Q: What are the target and the starting design, a 90-residue minibinder?

Target, a bacterial primosomal replication protein PriB/PriC domain protein: MAGITLAQAEAKLAAYLDAETAVLSGQEYTIGSRRLRRADLAEIREGVTFWNGKVAELSNGGAGVRVRGLTLG

Starting design: SSVPTEKEAEELIKKAKKAVEEGKGDPEKTVDSLIEIAEELAKKKGLPFSVDSEKERQHLIEVYKIFRKKYGPEKAGRFILYLAYLAENQ

Backbone model:
């Protein structure tokens, strides 16, 4: 299977949400080999947006989420 | 783009916590509160997010419960609120 599983997308989203919390409180956060800090907040928020979309999309795989006005990649 | 500002992100964290606390472990009450908050945020930003049917509501409850089990209710709540920012207009 090419692509990302729901479990992988959920883990990524959770990490970016934790990074957002940490950075907003003035701390650093590590995702994989990347050390992220407050200057990286825009990138973190884009990561949240991207992985939020992937979780929503993959949850829609059988009888998943379908929300009006939502654009799924 | 529909990425929240720094202040908006801080408010999302607080609003997700509040919705979870007020729901008292009831996923249905929690998701209803989260939907209300998400629709309000979407209106404020001019985004077309809305939950227009019971079928959509039940799907959101299901996704919330799956995510909550692994990562806790607050992150699950933030997932739901962030859906408002994914919506693109027409």
């Amino acid at each position: 299977m090419a692509g990302i599983t729901l479990a992988q997308a959920e883990a990524k989203l959770a990490a970016y949400l934790d990074a957002e919390t940490a950075v907003l409180s003035g701390q650093e956060y590590t995702i994989g080999s990347r050390r992220l800090r407050r200057a990286d907040l825009a990138e973190i928020r884009e990561g949240v947006t991207f992985w939020n979309g992937k979780v929503a999309e993959l949850s829609n795989g059988g009888a998943g989420v379908r929300v009006r006005g939502l654009t799924l990649g | 783009s529909s990425v929240p500002t720094e202040k908006e992100a801080e408010e999302l964290i607080k609003k997700a916590k509040k919705a979870v606390e007020e729901g008292k472990g009831d996923p249905e009450k929690t998701v209803d509160s989260l939907i209300e908050i998400a629709e309000e945020l979407a209106k404020k930003k001019g985004l077309p997010f809305s939950v227009d049917s019971e079928k959509e509501r039940q799907h959101l409850i299901e996704v919330y419960k799956i995510f909550r089990k692994k990562y806790g209710p607050e992150k699950a709540g933030r997932f739901i609120l962030y859906l408002a920012y994914l919506a693109e207009n027409q």

A: The binder rests helices 1, 3 and 4 against the target's helices, while the loop around its Phe49 meets a target loop at Val67. All structures and outcomes here come from computer predictions, not measurements.

Q: What does R78V do in helix 4?

A: Predicted binding is greatly reduced. The binder's Arg78 lies against the target's Leu17, hydrogen-bonds to that residue's backbone and to Thr21, and forms a salt bridge with Glu20. With valine, the candidate has no reliable placement. A short, branched side chain may cover this patch poorly.

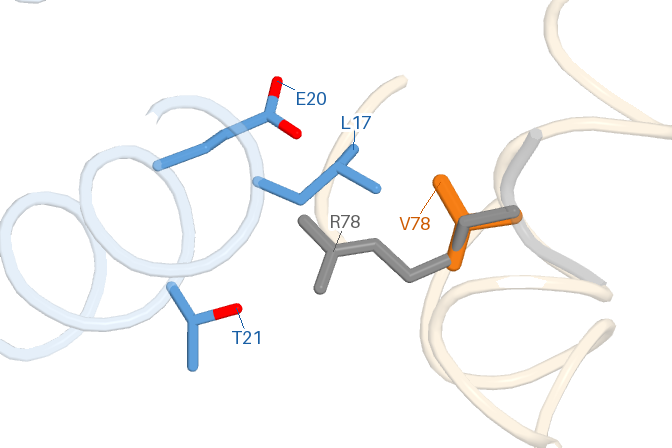
R78V overlaid on the earlier pose, with the old side chain gray, the new one orange, and target Leu17, Glu20 and Thr21 blue. Dashes in these pictures mark polar contacts in a single prediction; the discussion ignores those that don't recur across predictions.

Q: And I13M, in helix 1?

A: It scores far below the working design. The binder's Ile13 only grazes the target's Thr21 and Leu24, yet methionine leaves the binding mode uncertain. Such faint contacts do not explain the loss.

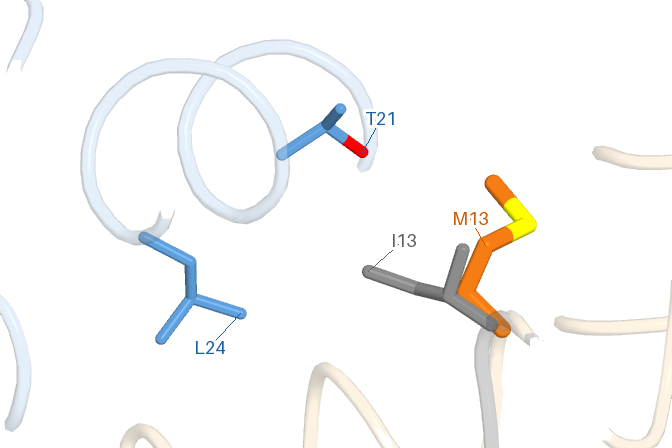
I13M overlaid on the earlier pose, near target Thr21 and Leu24.

Q: What about F67T with L86I?

A: The pair is expected to reduce affinity sharply. The binder's Phe67, in helix 3, covers the target's Glu10 and Leu13, and its Leu86, in helix 4, meets target Thr49, Asn52, Gly53 and Leu70. No dependable complex emerges. Losing the ring or branching closer to the backbone could each spoil the fit.

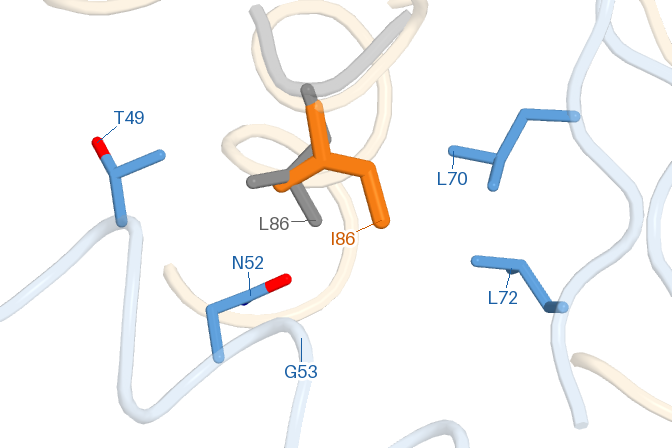
L86I with target Thr49, Asn52, Gly53 and Leu70.

Q: How do D52E and R78Y fare?

A: This candidate is a much poorer predicted binder, with no settled position. The binder's loop residue Asp52 has no consistent target contact at this stage. Tyrosine at 78 lacks arginine's charge and may be too rigid beside the target's Leu17, though the two replacements cannot be separated.

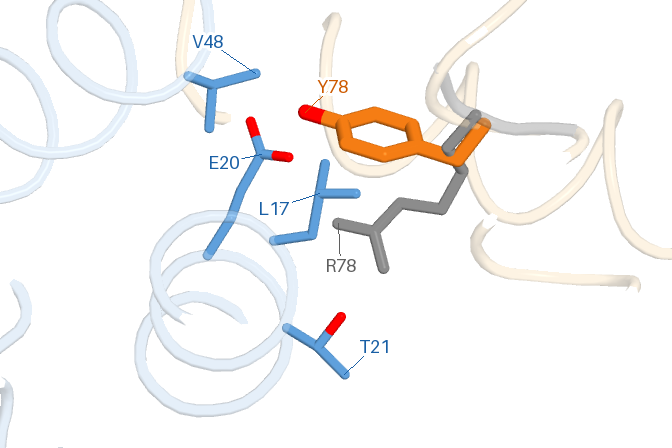
R78Y overlaid on the earlier pose, with target Leu17, Glu20 and Thr21.

Q: What follows from K75Y and L83Y, both in helix 4?

A: Predicted binding is severely reduced, and the docking becomes unclear. The binder's Lys75 runs along the target's Ala14 and Leu17 and pairs with Asp18, a salt bridge tyrosine cannot make. Its Leu83 only brushes target Asn52 and Ala56, but a ring there might also cause crowding.

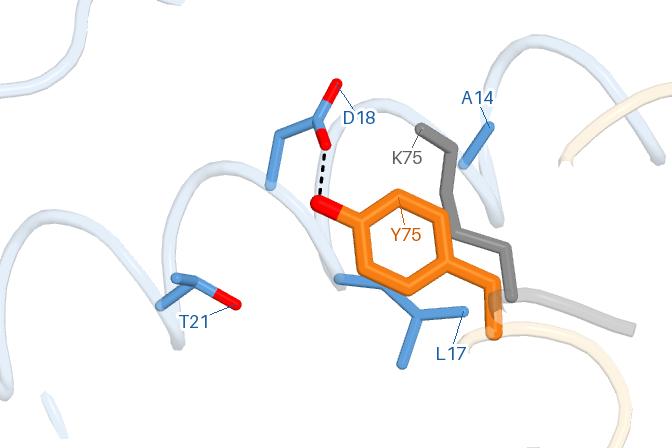
K75Y with target Ala14, Leu17 and Asp18.

Q: And K75Q with F79N?

A: They score far lower, without a trustworthy pose. Glutamine removes the charge facing the target's Asp18. The binder's Phe79 nestles among target Leu13, Asn52, Val55 and Ala56, a mostly nonpolar patch that small, polar asparagine probably fills badly. Either loss could be responsible.

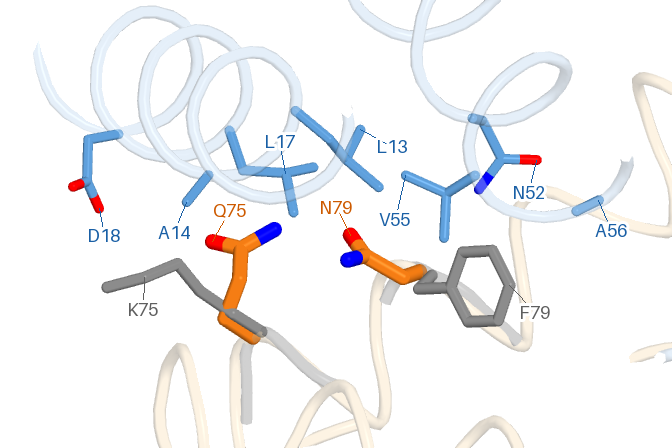
F79N and K75Q overlaid on the earlier pose, with target Leu13, Asp18, Asn52 and Val55.

Q: What happens with E6V and K75E?

A: Expected affinity is heavily reduced, and the model cannot place the binder with confidence. In helix 1, the binder's Glu6 touches the target's Leu24 and Leu41 and pairs with Arg38. Valine gives up that salt bridge, while glutamate at 75 may repel the target's Asp18.

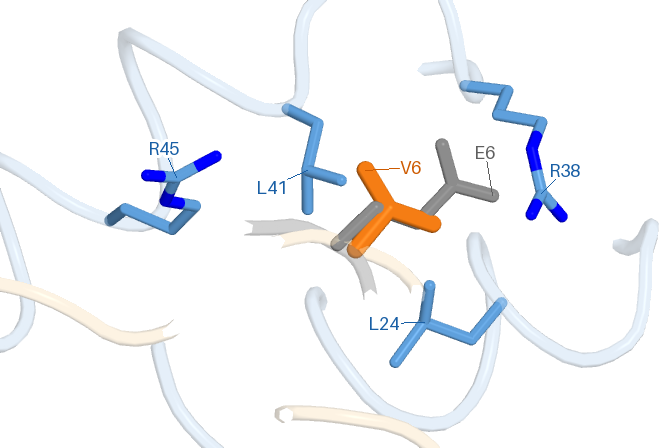
E6V with target Leu24, Arg38 and Leu41.

Q: What does Y82R do in helix 4?

A: Predicted binding is improved, and this becomes the working design. The binder's Tyr82 touches the target's Leu17, Val48 and Asn52 and hydrogen-bonds to Glu20. Arginine keeps the Val48 contact and forms a salt bridge with Glu20, plausibly a better match for that negative charge. Elsewhere, the binder's Ser50 gains hydrogen bonds to target Arg68, while its Phe79 loses a backbone hydrogen bond to target Asn52.

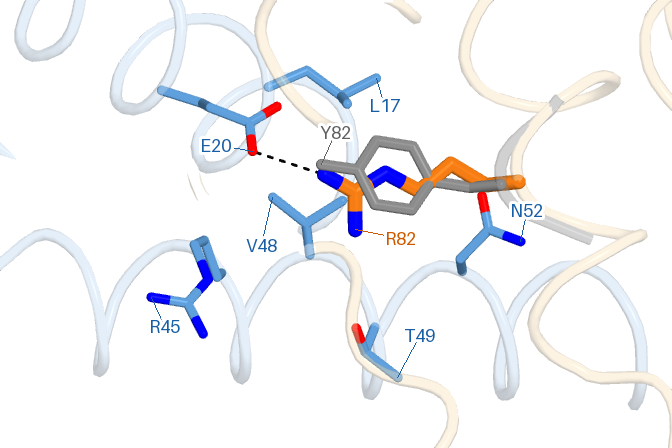
Y82R with target Leu17, Glu20, Val48 and Asn52.

Q: How about R78Q with E88D?

A: Predicted binding is essentially unchanged, so neither is kept. Glutamine still rests on the target's Leu17 but loses arginine's hydrogen bonds and salt bridge. The binder's Asp88, in the terminal loop, retains the backbone hydrogen bond to target Gly69. Charge at 78 thus seems dispensable here, perhaps because the binder's Arg82 now pairs with target Glu20.

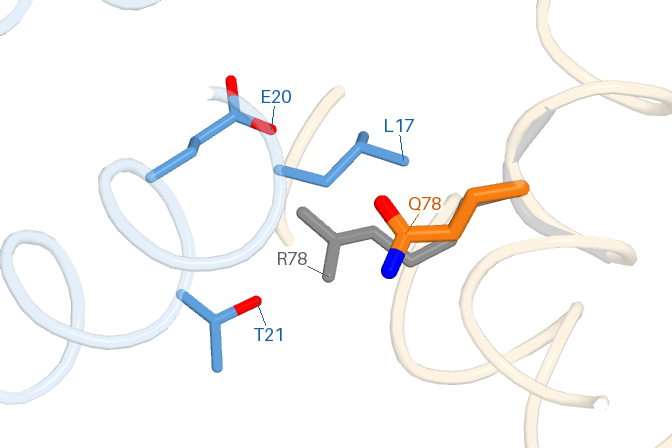
R78Q with target Leu17, Glu20 and Thr21.

Q: And P48D, in a binder loop?

A: It scores about level with the working design and is not adopted. Proline leans on the target's Gly69, whereas aspartate makes a backbone hydrogen bond to it. The binder's Glu56 also loses touch with target Val67, so the changes may cancel.

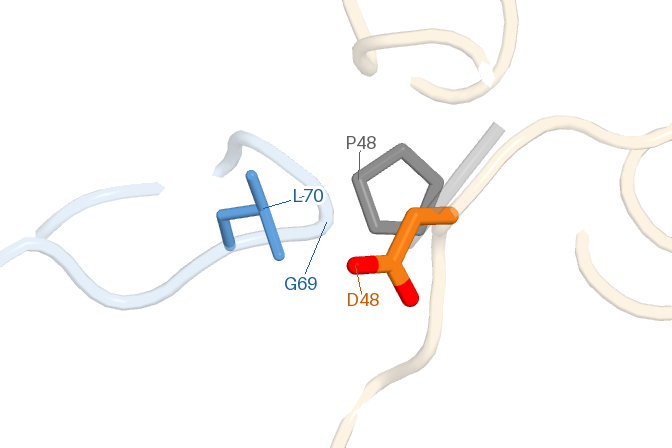
P48D with target Gly69 and Leu70.

Q: What comes of V51M and L86F?

A: The result is a far poorer predicted binder whose position is unresolved. The binder's loop residue Val51 only skims the target's Val67, while its Leu86 sits on target Asn52, Gly53 and Leu70. Both replacements add bulk, and either might not fit.

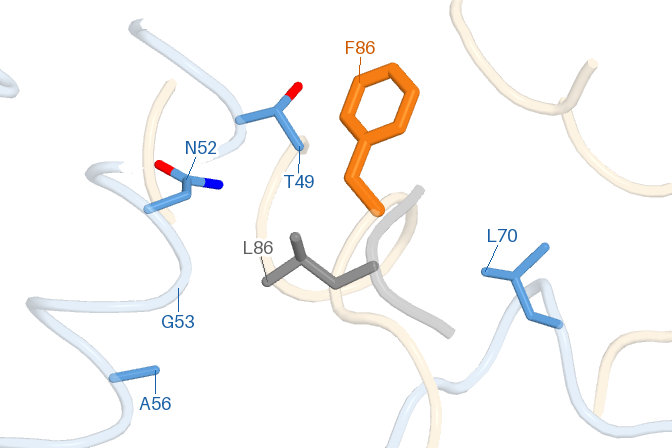
L86F with target Asn52, Gly53 and Leu70.

Q: What about A9I and L86Q?

A: They are expected to enhance affinity, and both join the working design. In helix 1, Ala9 now hardly reaches the target, whereas isoleucine presses against its Glu20 and Arg45. Glutamine at 86 gives up leucine's contacts with target Gly53 and Leu70 but hydrogen-bonds to Asn52 and the Thr49 backbone. The binder's Phe79 also regains its hydrogen bond. Fuller packing and polar pairing could both help, and neither replacement can take sole credit.

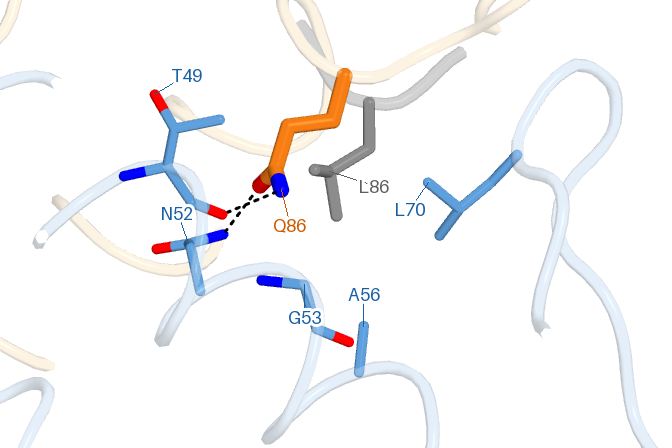
L86Q with target Thr49, Asn52, Gly53 and Leu70.

Q: How do P48K and H59E fare?

A: This candidate scores above the working design and replaces it. Lysine at 48 makes only glancing contact with the target's Arg68, Gly69 and Leu70. In helix 3, the binder's His59 touches target Ser59, Asn60 and Val65; glutamate keeps Asn60 and adds a salt bridge with Arg66. The binder's Val51 and Glu88 also settle against target Val67 and Thr71, respectively. The charge pair is a plausible contributor, but its effect is not isolated.

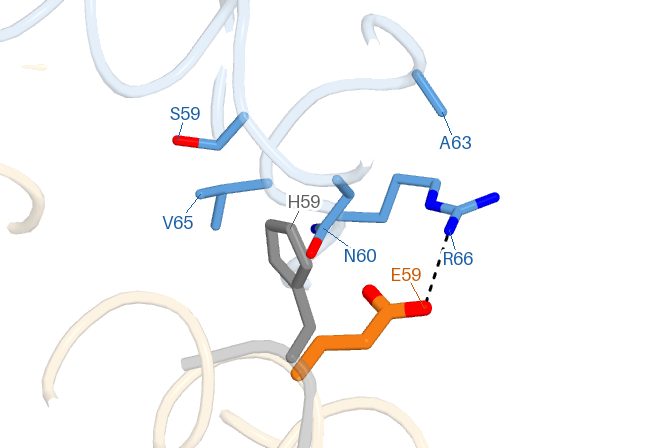
H59E with target Ser59, Asn60, Val65 and Arg66.

Q: And I9V with K75V?

A: Predicted binding is drastically reduced, leaving no credible pose. Valine at 9 may fall short of the target's Glu20 and Arg45, and at 75 it cannot form the salt bridge with target Asp18.

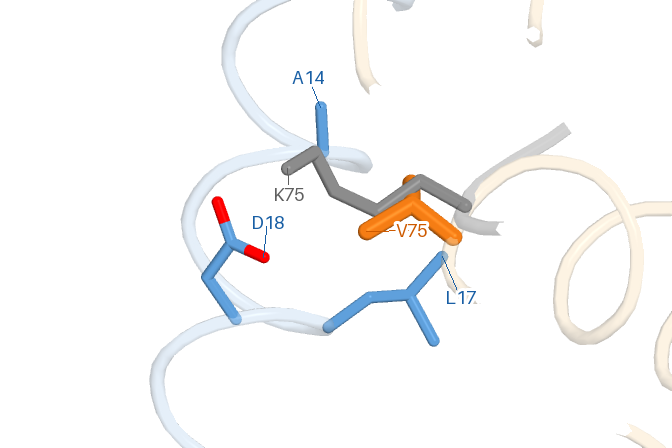
K75V with target Ala14, Leu17 and Asp18.

Q: What does I9Y do?

A: It is expected to reduce affinity greatly, and the binder's orientation is in doubt. The space beside the target's Glu20 and Arg45 accommodates isoleucine but may be too tight for an aromatic ring.

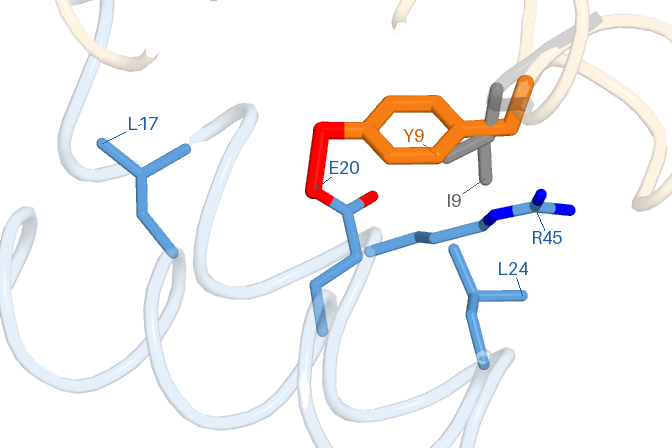
I9Y with target Glu20, Leu24 and Arg45.

Q: What about K48Y with K75I?

A: The candidate scores far below the working design and has no clear binding mode. The binder's Lys48 has little target contact to lose, though tyrosine could disturb its loop. Isoleucine at 75 offers a nonpolar surface to the target's Ala14 and Leu17 but no charge for Asp18.

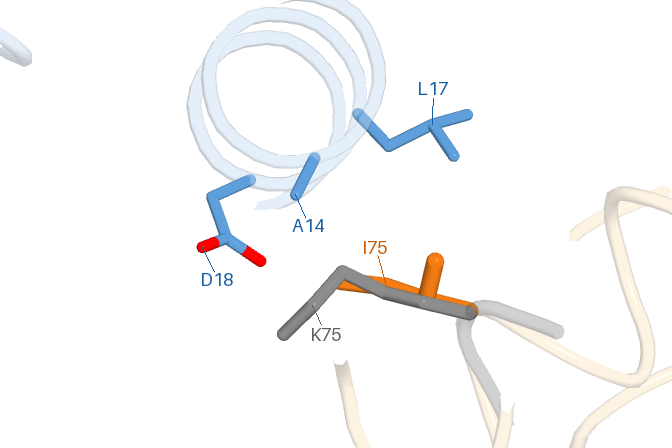
K75I with target Ala14, Leu17 and Asp18.

Q: Which design is best overall?

A: The one carrying A9I, P48K, H59E, Y82R and L86Q. It is a far better predicted binder than the start, with a confidently modelled interface.

Its sequence: SSVPTEKEIEELIKKAKKAVEEGKGDPEKTVDSLIEIAEELAKKKGLKFSVDSEKERQELIEVYKIFRKKYGPEKAGRFILRLAYQAENQ

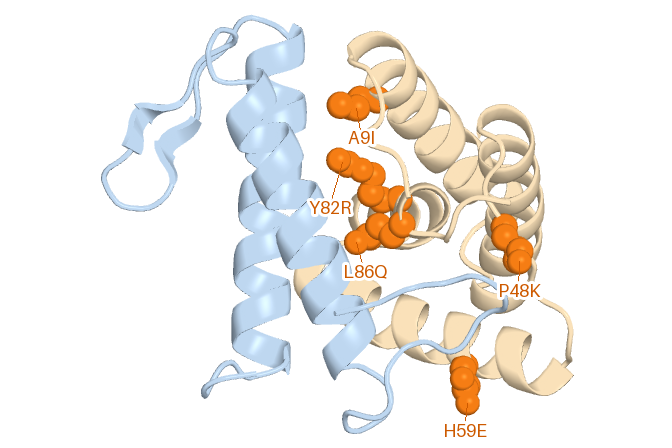
The final complex, with the target pale blue, the binder pale orange and the changed side chains as orange spheres.

Q: What does this target want from a binder?

A: The predictions favor complementary charges around a nonpolar center. The clearest gain is binder Arg82 facing target Glu20. Binder Lys75 pairs with target Asp18, and every candidate replacing it scores far lower, though each also carries another replacement. Binder Glu6 and Glu59 suit target Arg38 and Arg66.

On similar evidence from paired replacements, the predictions favor binder Phe67 and Phe79 over the patch around target Leu13, a medium-sized nonpolar residue at 9, and glutamine at 86 to hydrogen-bond with target Thr49 and Asn52. Binder position 78 appears to need a long, flexible side chain along target Leu17, with glutamine tolerated when Arg82 is present.

They argue against valine at 78, tyrosine at 9 and methionine at 13, and less certainly against tyrosine at 78 and isoleucine or phenylalanine at 86.